# Swapping side chains on a minibinder for a GIY-YIG nuclease family protein

The target is a GIY-YIG nuclease family protein from an unclassified Curtobacterium. The site spans helices, strands and loops, mixing exposed aromatic rings with many lysines and arginines and several glutamates.

Target sequence: MDENDLLPDAEAMTDTWAGESGYYQWRLTALDHPNFLRLFLEEQKSLQYAAEYMRRKATPAVVYFVQQGTNGPIKIGASRNFGKRLKTLRTHSPVELRVLGTFAGGFDVERDLHHELAAHQLEGEWFSPAPEVLAAMTRIALTA

Starting minibinder, 87 residues: SKEEVKELLERGEELLERVYDLEDDLEEESDPEIKEKLKKEFDELVKEHEELVKEMKELEGEDTTDVFGILDFMGKVLAKIYKTYFQ

This is the structural model for those sequences.
């Protein structure tokens, strides 16, 4: 038996209050069906994880500038967890990474910086250490 | 058994955290070479998710409500990752 054949559709449930006879019939049928309670509880558990996920995604991001060595390329990125992100960056880098700064703002600020500094972009989110890149960082630090 | 359900739930929770980490990495990463490595990790997570679903179905007669909930949600996140980054 297909479990989906046993569930009331969403429109039937939203109309239950308007028709008291329909409300009682739906409620009695749904509660008496052996699979309905299990399927309902499964959905509630899935929604619990969805709520937790939404809280995780609501964490504000910061914009970061990280440089390879003392004069190498500068990465401009954003992260909701810079400490974890920095550890990941260092794992993938054959050279020492120096944190130039982290600043208020999120992925919108990162996107605007990438657009502004496109002429200095090397690959991905890495930029040449041009004076314009360093000036942008100083500007953001003063406006934060 | 109840022990098997509990172990499966713990593996599911561990796997879900890896899925969250992958999504964070994909959102924050722009290097195509690193994204290719992340695609390989995504494929592995999908296989592990499928394995856990199969193991849950083999536990007939047990209350697997909590395991179903996490695996159902995990499937939705994996689908979102695929649509967002790999479609």
């Amino acid at each position: 038996m297909d479990e989906n054949d046993l569930l009331p559709d969403a429109e039937a449930m939203t109309d239950t209050w308007a028709g008291e006879s329909g409300y009682y019939q739906w409620r009695l049928t749904a509660l008496d069906h052996p699979n309905f309670l299990r399927l309902f509880l499964e959905e509630q558990k899935s929604l619990q994880y969805a709520a937790e996920y939404m809280r995780r995604k609501a964490t504000p991001a910061v914009v970061y500038f990280v440089q390879q060595g003392t004069n190498g390329p500068i990465k401009i990125g954003a992260s909701r967890n810079f400490g974890k992100r920095l550890k990941t960056l260092r794992t993938h880098s054959p050279v020492e990474l120096r944190v130039l700064g982290t600043f208020a703002g999120g992925f919108d600020v990162e996107r605007d910086l990438h657009h502004e500094l496109a002429a200095h972009q090397l690959e991905g989110e890495w930029f040449s250490p041009a004076p314009e890149v360093l000036a942008a960082m100083t500007r953001i630090a003063l406006t934060a | 058994s109840k022990e098997e359900v509990k172990e499966l739930l713990e593996r599911g929770e561990e796997l879900l955290e890896r899925v969250y980490d992958l999504e964070d990495d994909l959102e924050e990463e722009s290097d195509p070479e690193i994204k290719e490595k992340l695609k390989k990790e995504f494929d592995e997570l999908v296989k592990e998710h499928e394995e856990l679903v199969k193991e849950m179905k083999e536990l007939e007669g047990e209350d697997t409500t909590d395991v179903f909930g996490i695996l159902d949600f995990m499937g939705k996140v994996l689908a979102k990752i695929y649509k967002t980054y790999f479609q």

Every structure and binding outcome here is computed, not measured. Each trial makes two swaps in the running best, initially the starting design, and they carry forward only if predicted binding improves.

## Trial 1: D24->N and E28->D

Q: Gain, loss or no change from D24->N and E28->D?

A: No real change is predicted. The binder shifts, and its position 24 trades a salt bridge with target R56 for hydrogen bonds to target S79 and N81. The shorter D28 keeps the bridge to target R85 but approaches the target's acidic E110 and E125. Gains and costs may cancel.

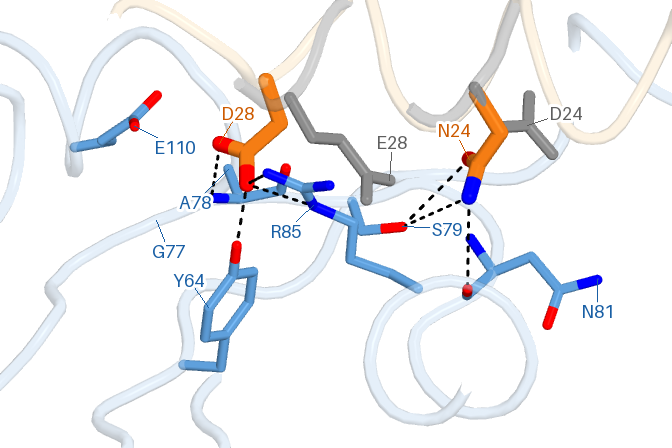
D24->N and E28->D near target S79, N81 and R85, with old side chains gray, new ones orange and target residues blue. Only one of the repeated predictions is pictured each time, with dashes for its possible hydrogen bonds; the text follows the consensus of the predictions, so the two can differ.

## Trial 2: L9->K and K80->H

Q: Good or bad for binding: L9->K with K80->H?

A: Neither, by prediction. Binder position 9 loses only a glancing contact. Histidine at 80 gives up a hydrogen bond to target Y53 but removes a positive charge beside target K57, plausibly an even trade.

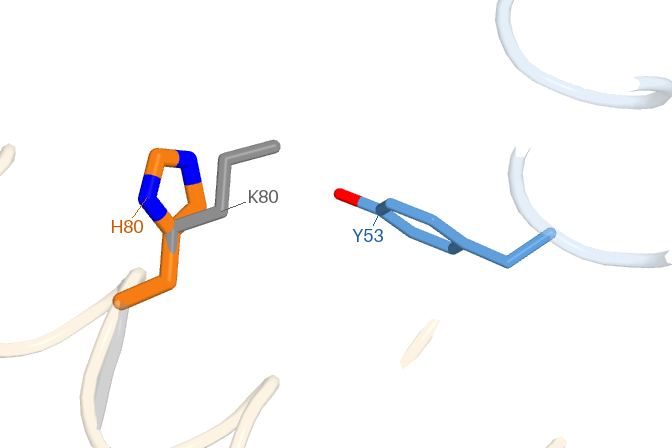
K80->H beside target Y53.

## Trial 3: D21->R and E23->F

Q: Should D21->R with E23->F be avoided?

A: Yes, predicted binding drops sharply. These acids on the binder's first helix originally pair with target K84 and K57. The variant cannot be placed reliably, so repulsion of the arginine and crowding by the phenylalanine remain guesses.

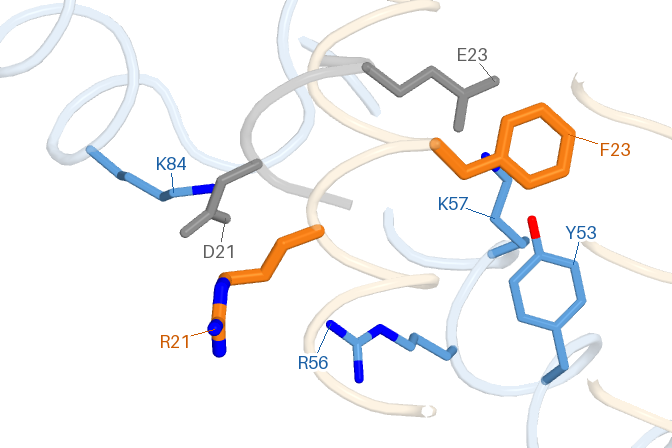
D21->R and E23->F with target Y53, R56, K57 and K84.

## Trial 4: Y20->E and E28->N

Q: What's the binding outcome of Y20->E and E28->N?

A: A large predicted reduction. The binder loses a ring lying against target Y53 and R56, and a charge paired with target R85. Either could matter, but no trustworthy model of the complex emerges.

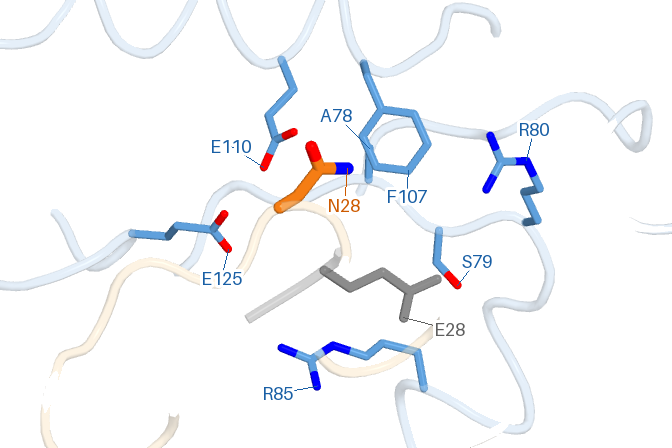
E28->N with target S79, R85 and F107.

## Trial 5: E23->A and F73->H

Q: Do E23->A and F73->H compromise binding?

A: No, predicted binding is intact. Alanine forfeits the polar bonds to target Y53 and K57. On the binder's third helix, histidine covers target Y49, A50 and Y53 as phenylalanine does, suggesting that another flat ring can serve there.

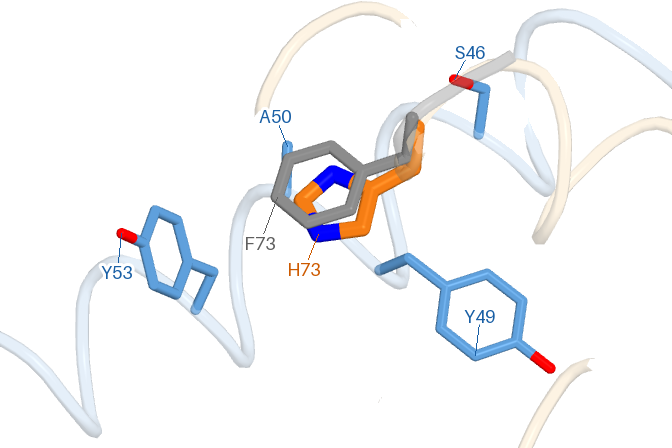
F73->H against target Y49, A50 and Y53.

## Trial 6: D21->E and I70->Y

Q: If the running best acquires D21->E and I70->Y, which way does binding move?

A: Downward, the prediction says. Binder position 21 still pairs with target K84 and position 70 still meets target Y49, but binder L16 loses its hold on that ring. The bulkier tyrosine may disturb the local fit.

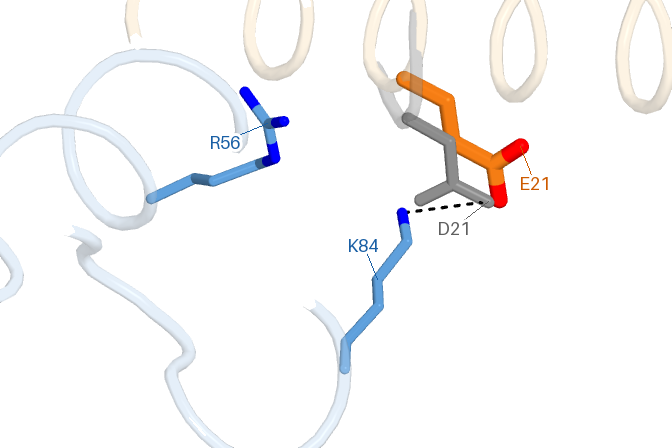
D21->E near target R56 and K84.

## Trial 7: E27->K and I70->L

Q: Gain, loss or no change from E27->K and I70->L?

A: A predicted loss. Binder E27, near the end of the first helix, bridges target K57 and R80. In a shifted pose, lysine reaches target D2 and D5 instead, while sitting near the positive R80. Binder L70 still contacts target Y49, so charge reversal seems the likelier cause.

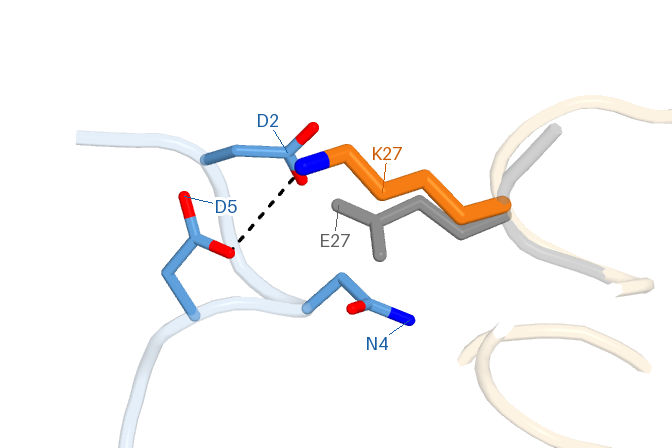
E27->K with target D2, N4 and D5.

## Trial 8: K2->E and S30->K

Q: Good or bad for binding: K2->E with S30->K?

A: Neither, as modelled. Binder position 2 stays out of the interface. In the binder's loop, K30 adds salt bridges to target E110 and E125, but exposed ion pairs often scarcely repay the cost of shedding water.

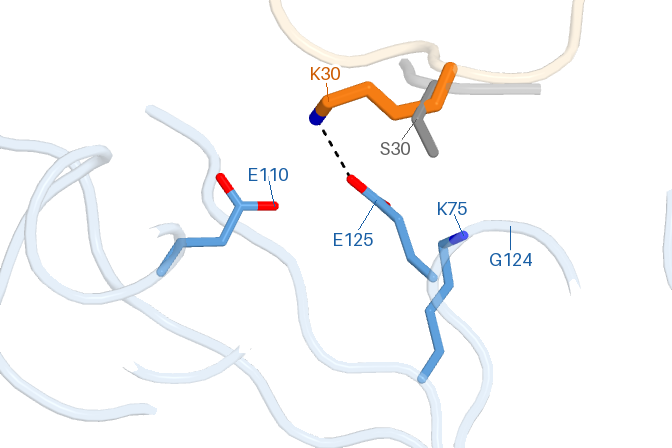
S30->K near target K75, E110 and E125.

## Trial 9: E13->V and G69->E

Q: Should E13->V with G69->E be avoided?

A: Not necessarily; the pair is predicted to be neutral. Neither position does more than graze the target. The binder shifts, its third helix giving up contacts at target L41, E42 and S46 while its V77 meets target Y53, perhaps compensating.

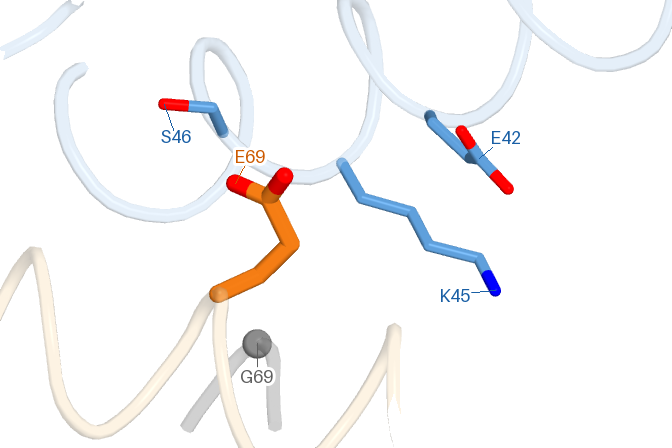
G69->E near target E42, K45 and S46.

## Trial 10: E27->Q and D66->Q

Q: What's the binding outcome of E27->Q and D66->Q?

A: A steep predicted reduction. Binder Q27 still touches target F107 and hydrogen-bonds to target R80, and binder Q66 still rests against target K45. Both positions lose their salt bridges, though, suggesting that contact alone cannot replace charge.

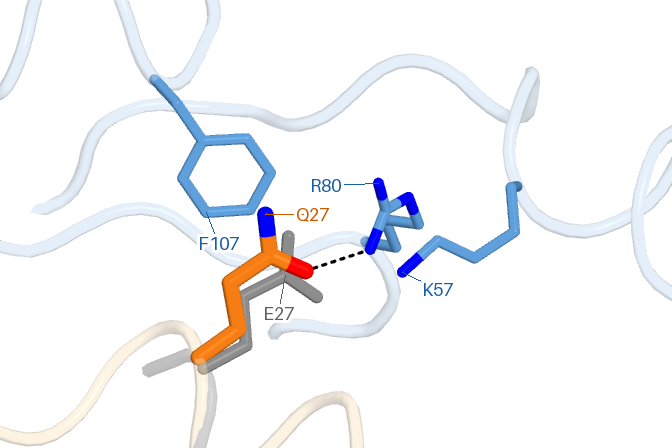
E27->Q with target K57, R80 and F107.

## Trial 11: E27->S and S30->G

Q: Do E27->S and S30->G compromise binding?

A: Yes, predicted binding suffers. The short, neutral serine loses contact with target K57, R80 and F107, a likely cost. Glycine only brushes target G124 and E125, and may also loosen the binder's loop.

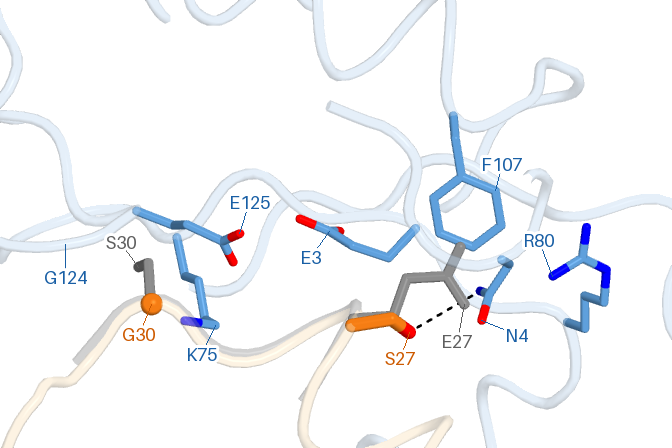
E27->S and S30->G with target R80, F107, G124 and E125.

## Trial 12: Y20->L and E29->D

Q: If the running best acquires Y20->L and E29->D, which way does binding move?

A: Upward, by prediction, so both swaps join the running best. Leucine preserves the packing against target Y53 and R56. Aspartate keeps the bridge to target R85 and adds one to target K75, despite nearing the acidic E125. Binder D31 also pairs with K75, and binder S30 hydrogen-bonds to E125. The shorter acid may seat the loop better, though leucine could contribute too.

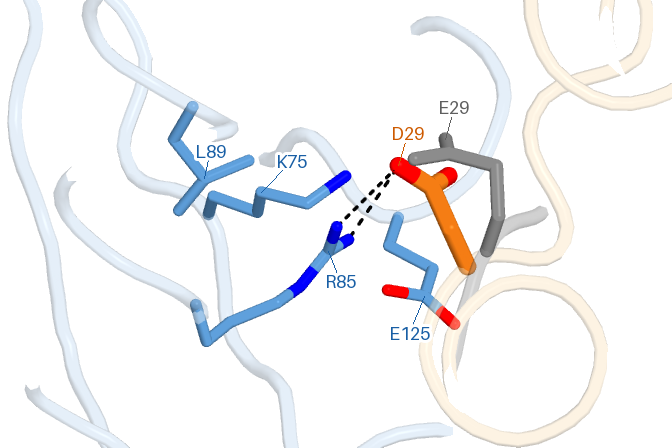
E29->D among target K75, R85, L89 and E125.

## Trial 13: D21->V and D72->H

Q: Gain, loss or no change from D21->V and D72->H?

A: A computed loss. Valine cannot keep the salt bridges to target R56 and K84. Histidine touches target M13 and S46 but drops the hydrogen bond to S46, and the binder shifts. Either missing acid could be responsible.

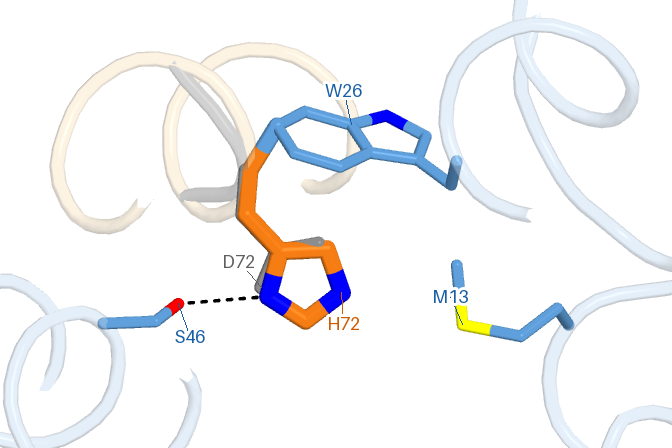
D72->H near target M13, W26 and S46.

## Trial 14: E17->K and K80->M

Q: Good or bad for binding: E17->K with K80->M?

A: Neither, in the prediction. Binder E17 only skims target R56 in the running best, so little is lost. Methionine replaces a hydrogen bond to target Y53 with packing against it, apparently a fair substitute.

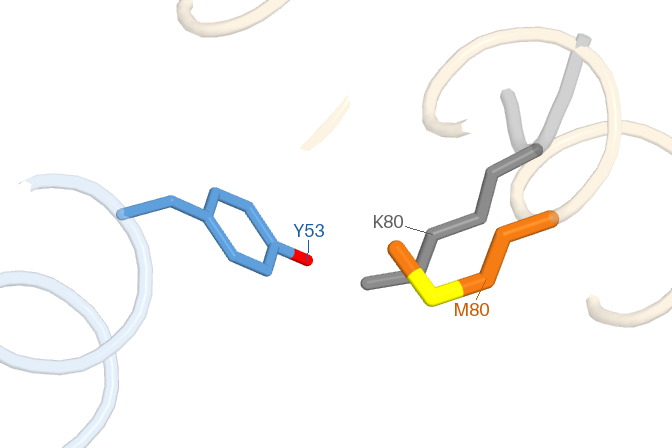
K80->M beside target Y53.

## Trial 15: L16->A and K80->A

Q: Should L16->A with K80->A be avoided?

A: Yes, modelled binding drops. Binder position 16 no longer reaches target Y49, nor position 80 target Y53. Withdrawing from both tyrosines at once may leave that patch too loosely covered.

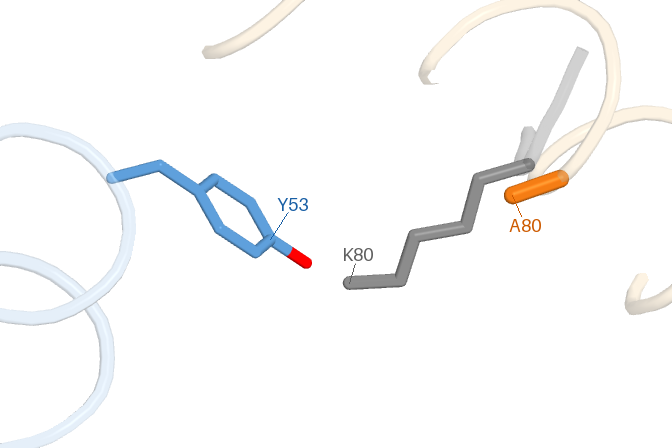
K80->A with target Y53.

## Trial 16: L20->I and S30->K

Q: What's the binding outcome of L20->I and S30->K?

A: No meaningful shift is predicted. Isoleucine lies against target Y53 and R56 much as leucine does. Lysine exchanges hydrogen bonds with target E125 for a salt bridge to target E110, seemingly without profit.

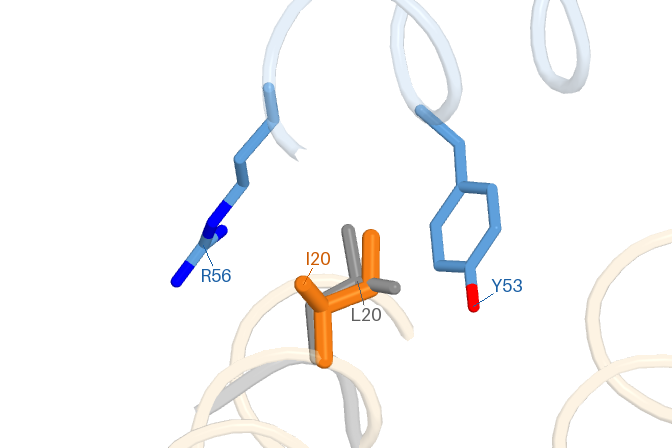
L20->I against target Y53 and R56.

## Trial 17: E27->K and D66->E

Q: Do E27->K and D66->E compromise binding?

A: Yes, predicted binding is badly compromised. The pose moves, and lysine touches target F107 without bridging target K57 or R80. Binder E66 keeps its charge yet loses the bridge to target K45, so length may matter there too.

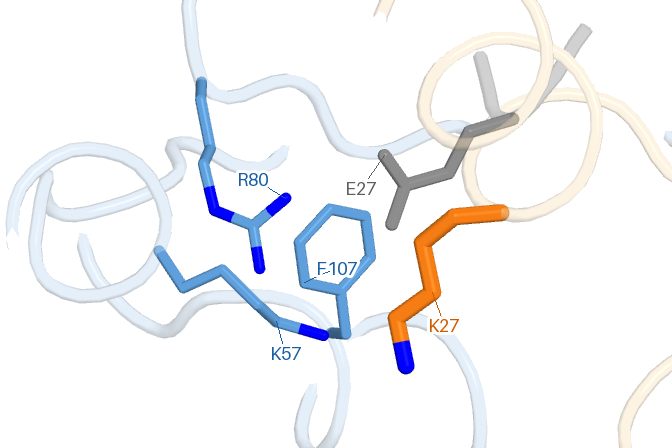
E27->K with target K57, R80 and F107.

## Trial 18: L16->N and E23->D

Q: If the running best acquires L16->N and E23->D, which way does binding move?

A: Upward, as computed, and both swaps are kept. Aspartate retains glutamate's hydrogen bond and packing with target Y53 and its bridge to target K57, while asparagine has less contact with target Y49 than leucine. These contacts don't explain the gain.

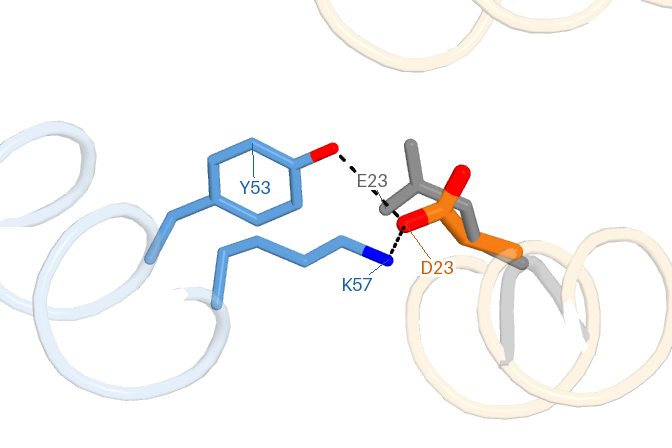
E23->D with target Y53 and K57.

## Trial 19: E13->A and L20->K

Q: Gain, loss or no change from E13->A and L20->K?

A: A loss is predicted. Alanine gives up only a faint contact with target Y49. Lysine stays against target R56 but leaves target Y53, which also loses its hydrogen bonds to binder D23 and K80. Position 20 probably prefers a hydrophobic side chain.

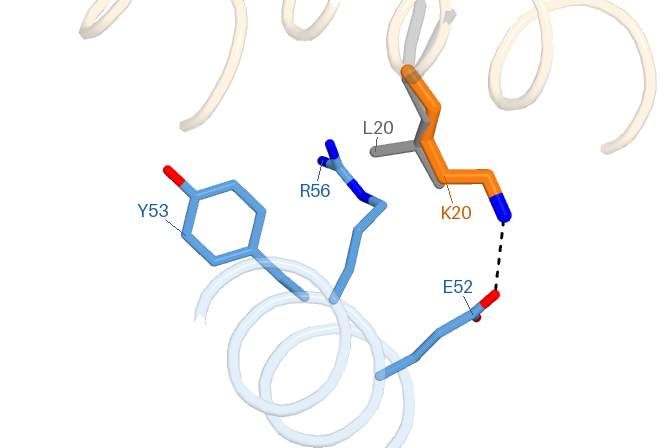
L20->K near target E52, Y53 and R56.

## The final design

The best design overall carries Y20->L, E29->D, L16->N and E23->D, and is predicted to bind far better than the start.

Final sequence: SKEEVKELLERGEELNERVLDLDDDLEEDSDPEIKEKLKKEFDELVKEHEELVKEMKELEGEDTTDVFGILDFMGKVLAKIYKTYFQ

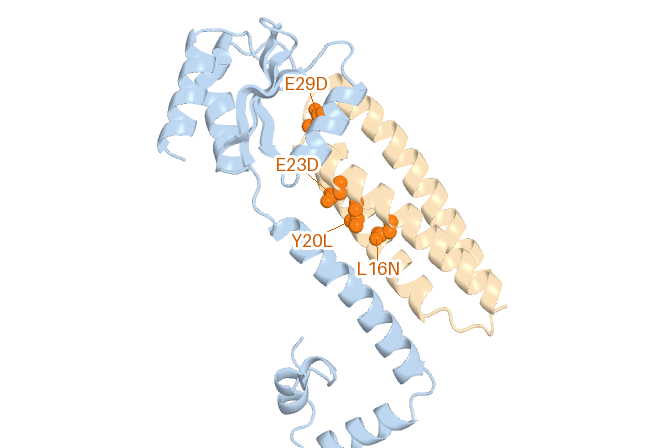
The final complex, with the target pale blue, the binder pale orange and side chains that differ from the start as orange spheres.

## What this target wants from a binder

The predictions favor an acidic face on the binder's first helix and loop. Binder D21, D23, D24, E27, E28, D29 and D31 meet the target's R56, K57, K75, R80, K84 and R85. Because swaps come in pairs, single-position lessons are inferences, but glutamate at 27 has the strongest case: every trial replacing it lowers predicted binding. Length deserves attention too, as both improvements include a glutamate shortened to aspartate.

Around target Y49 and Y53, the predictions favor hydrophobic cover: leucine or isoleucine at binder position 20, the original isoleucine at 70 and a ring at 73. Nearby, they favor keeping binder D66 at target K45 and binder D72 at target S46.

They argue against a charge at binder position 20, removing the acid at 21 or 27, and trimming 16 and 80 to alanine together. Extra salt bridges are no guarantee either, since neither trial with lysine at 30 improves predicted binding.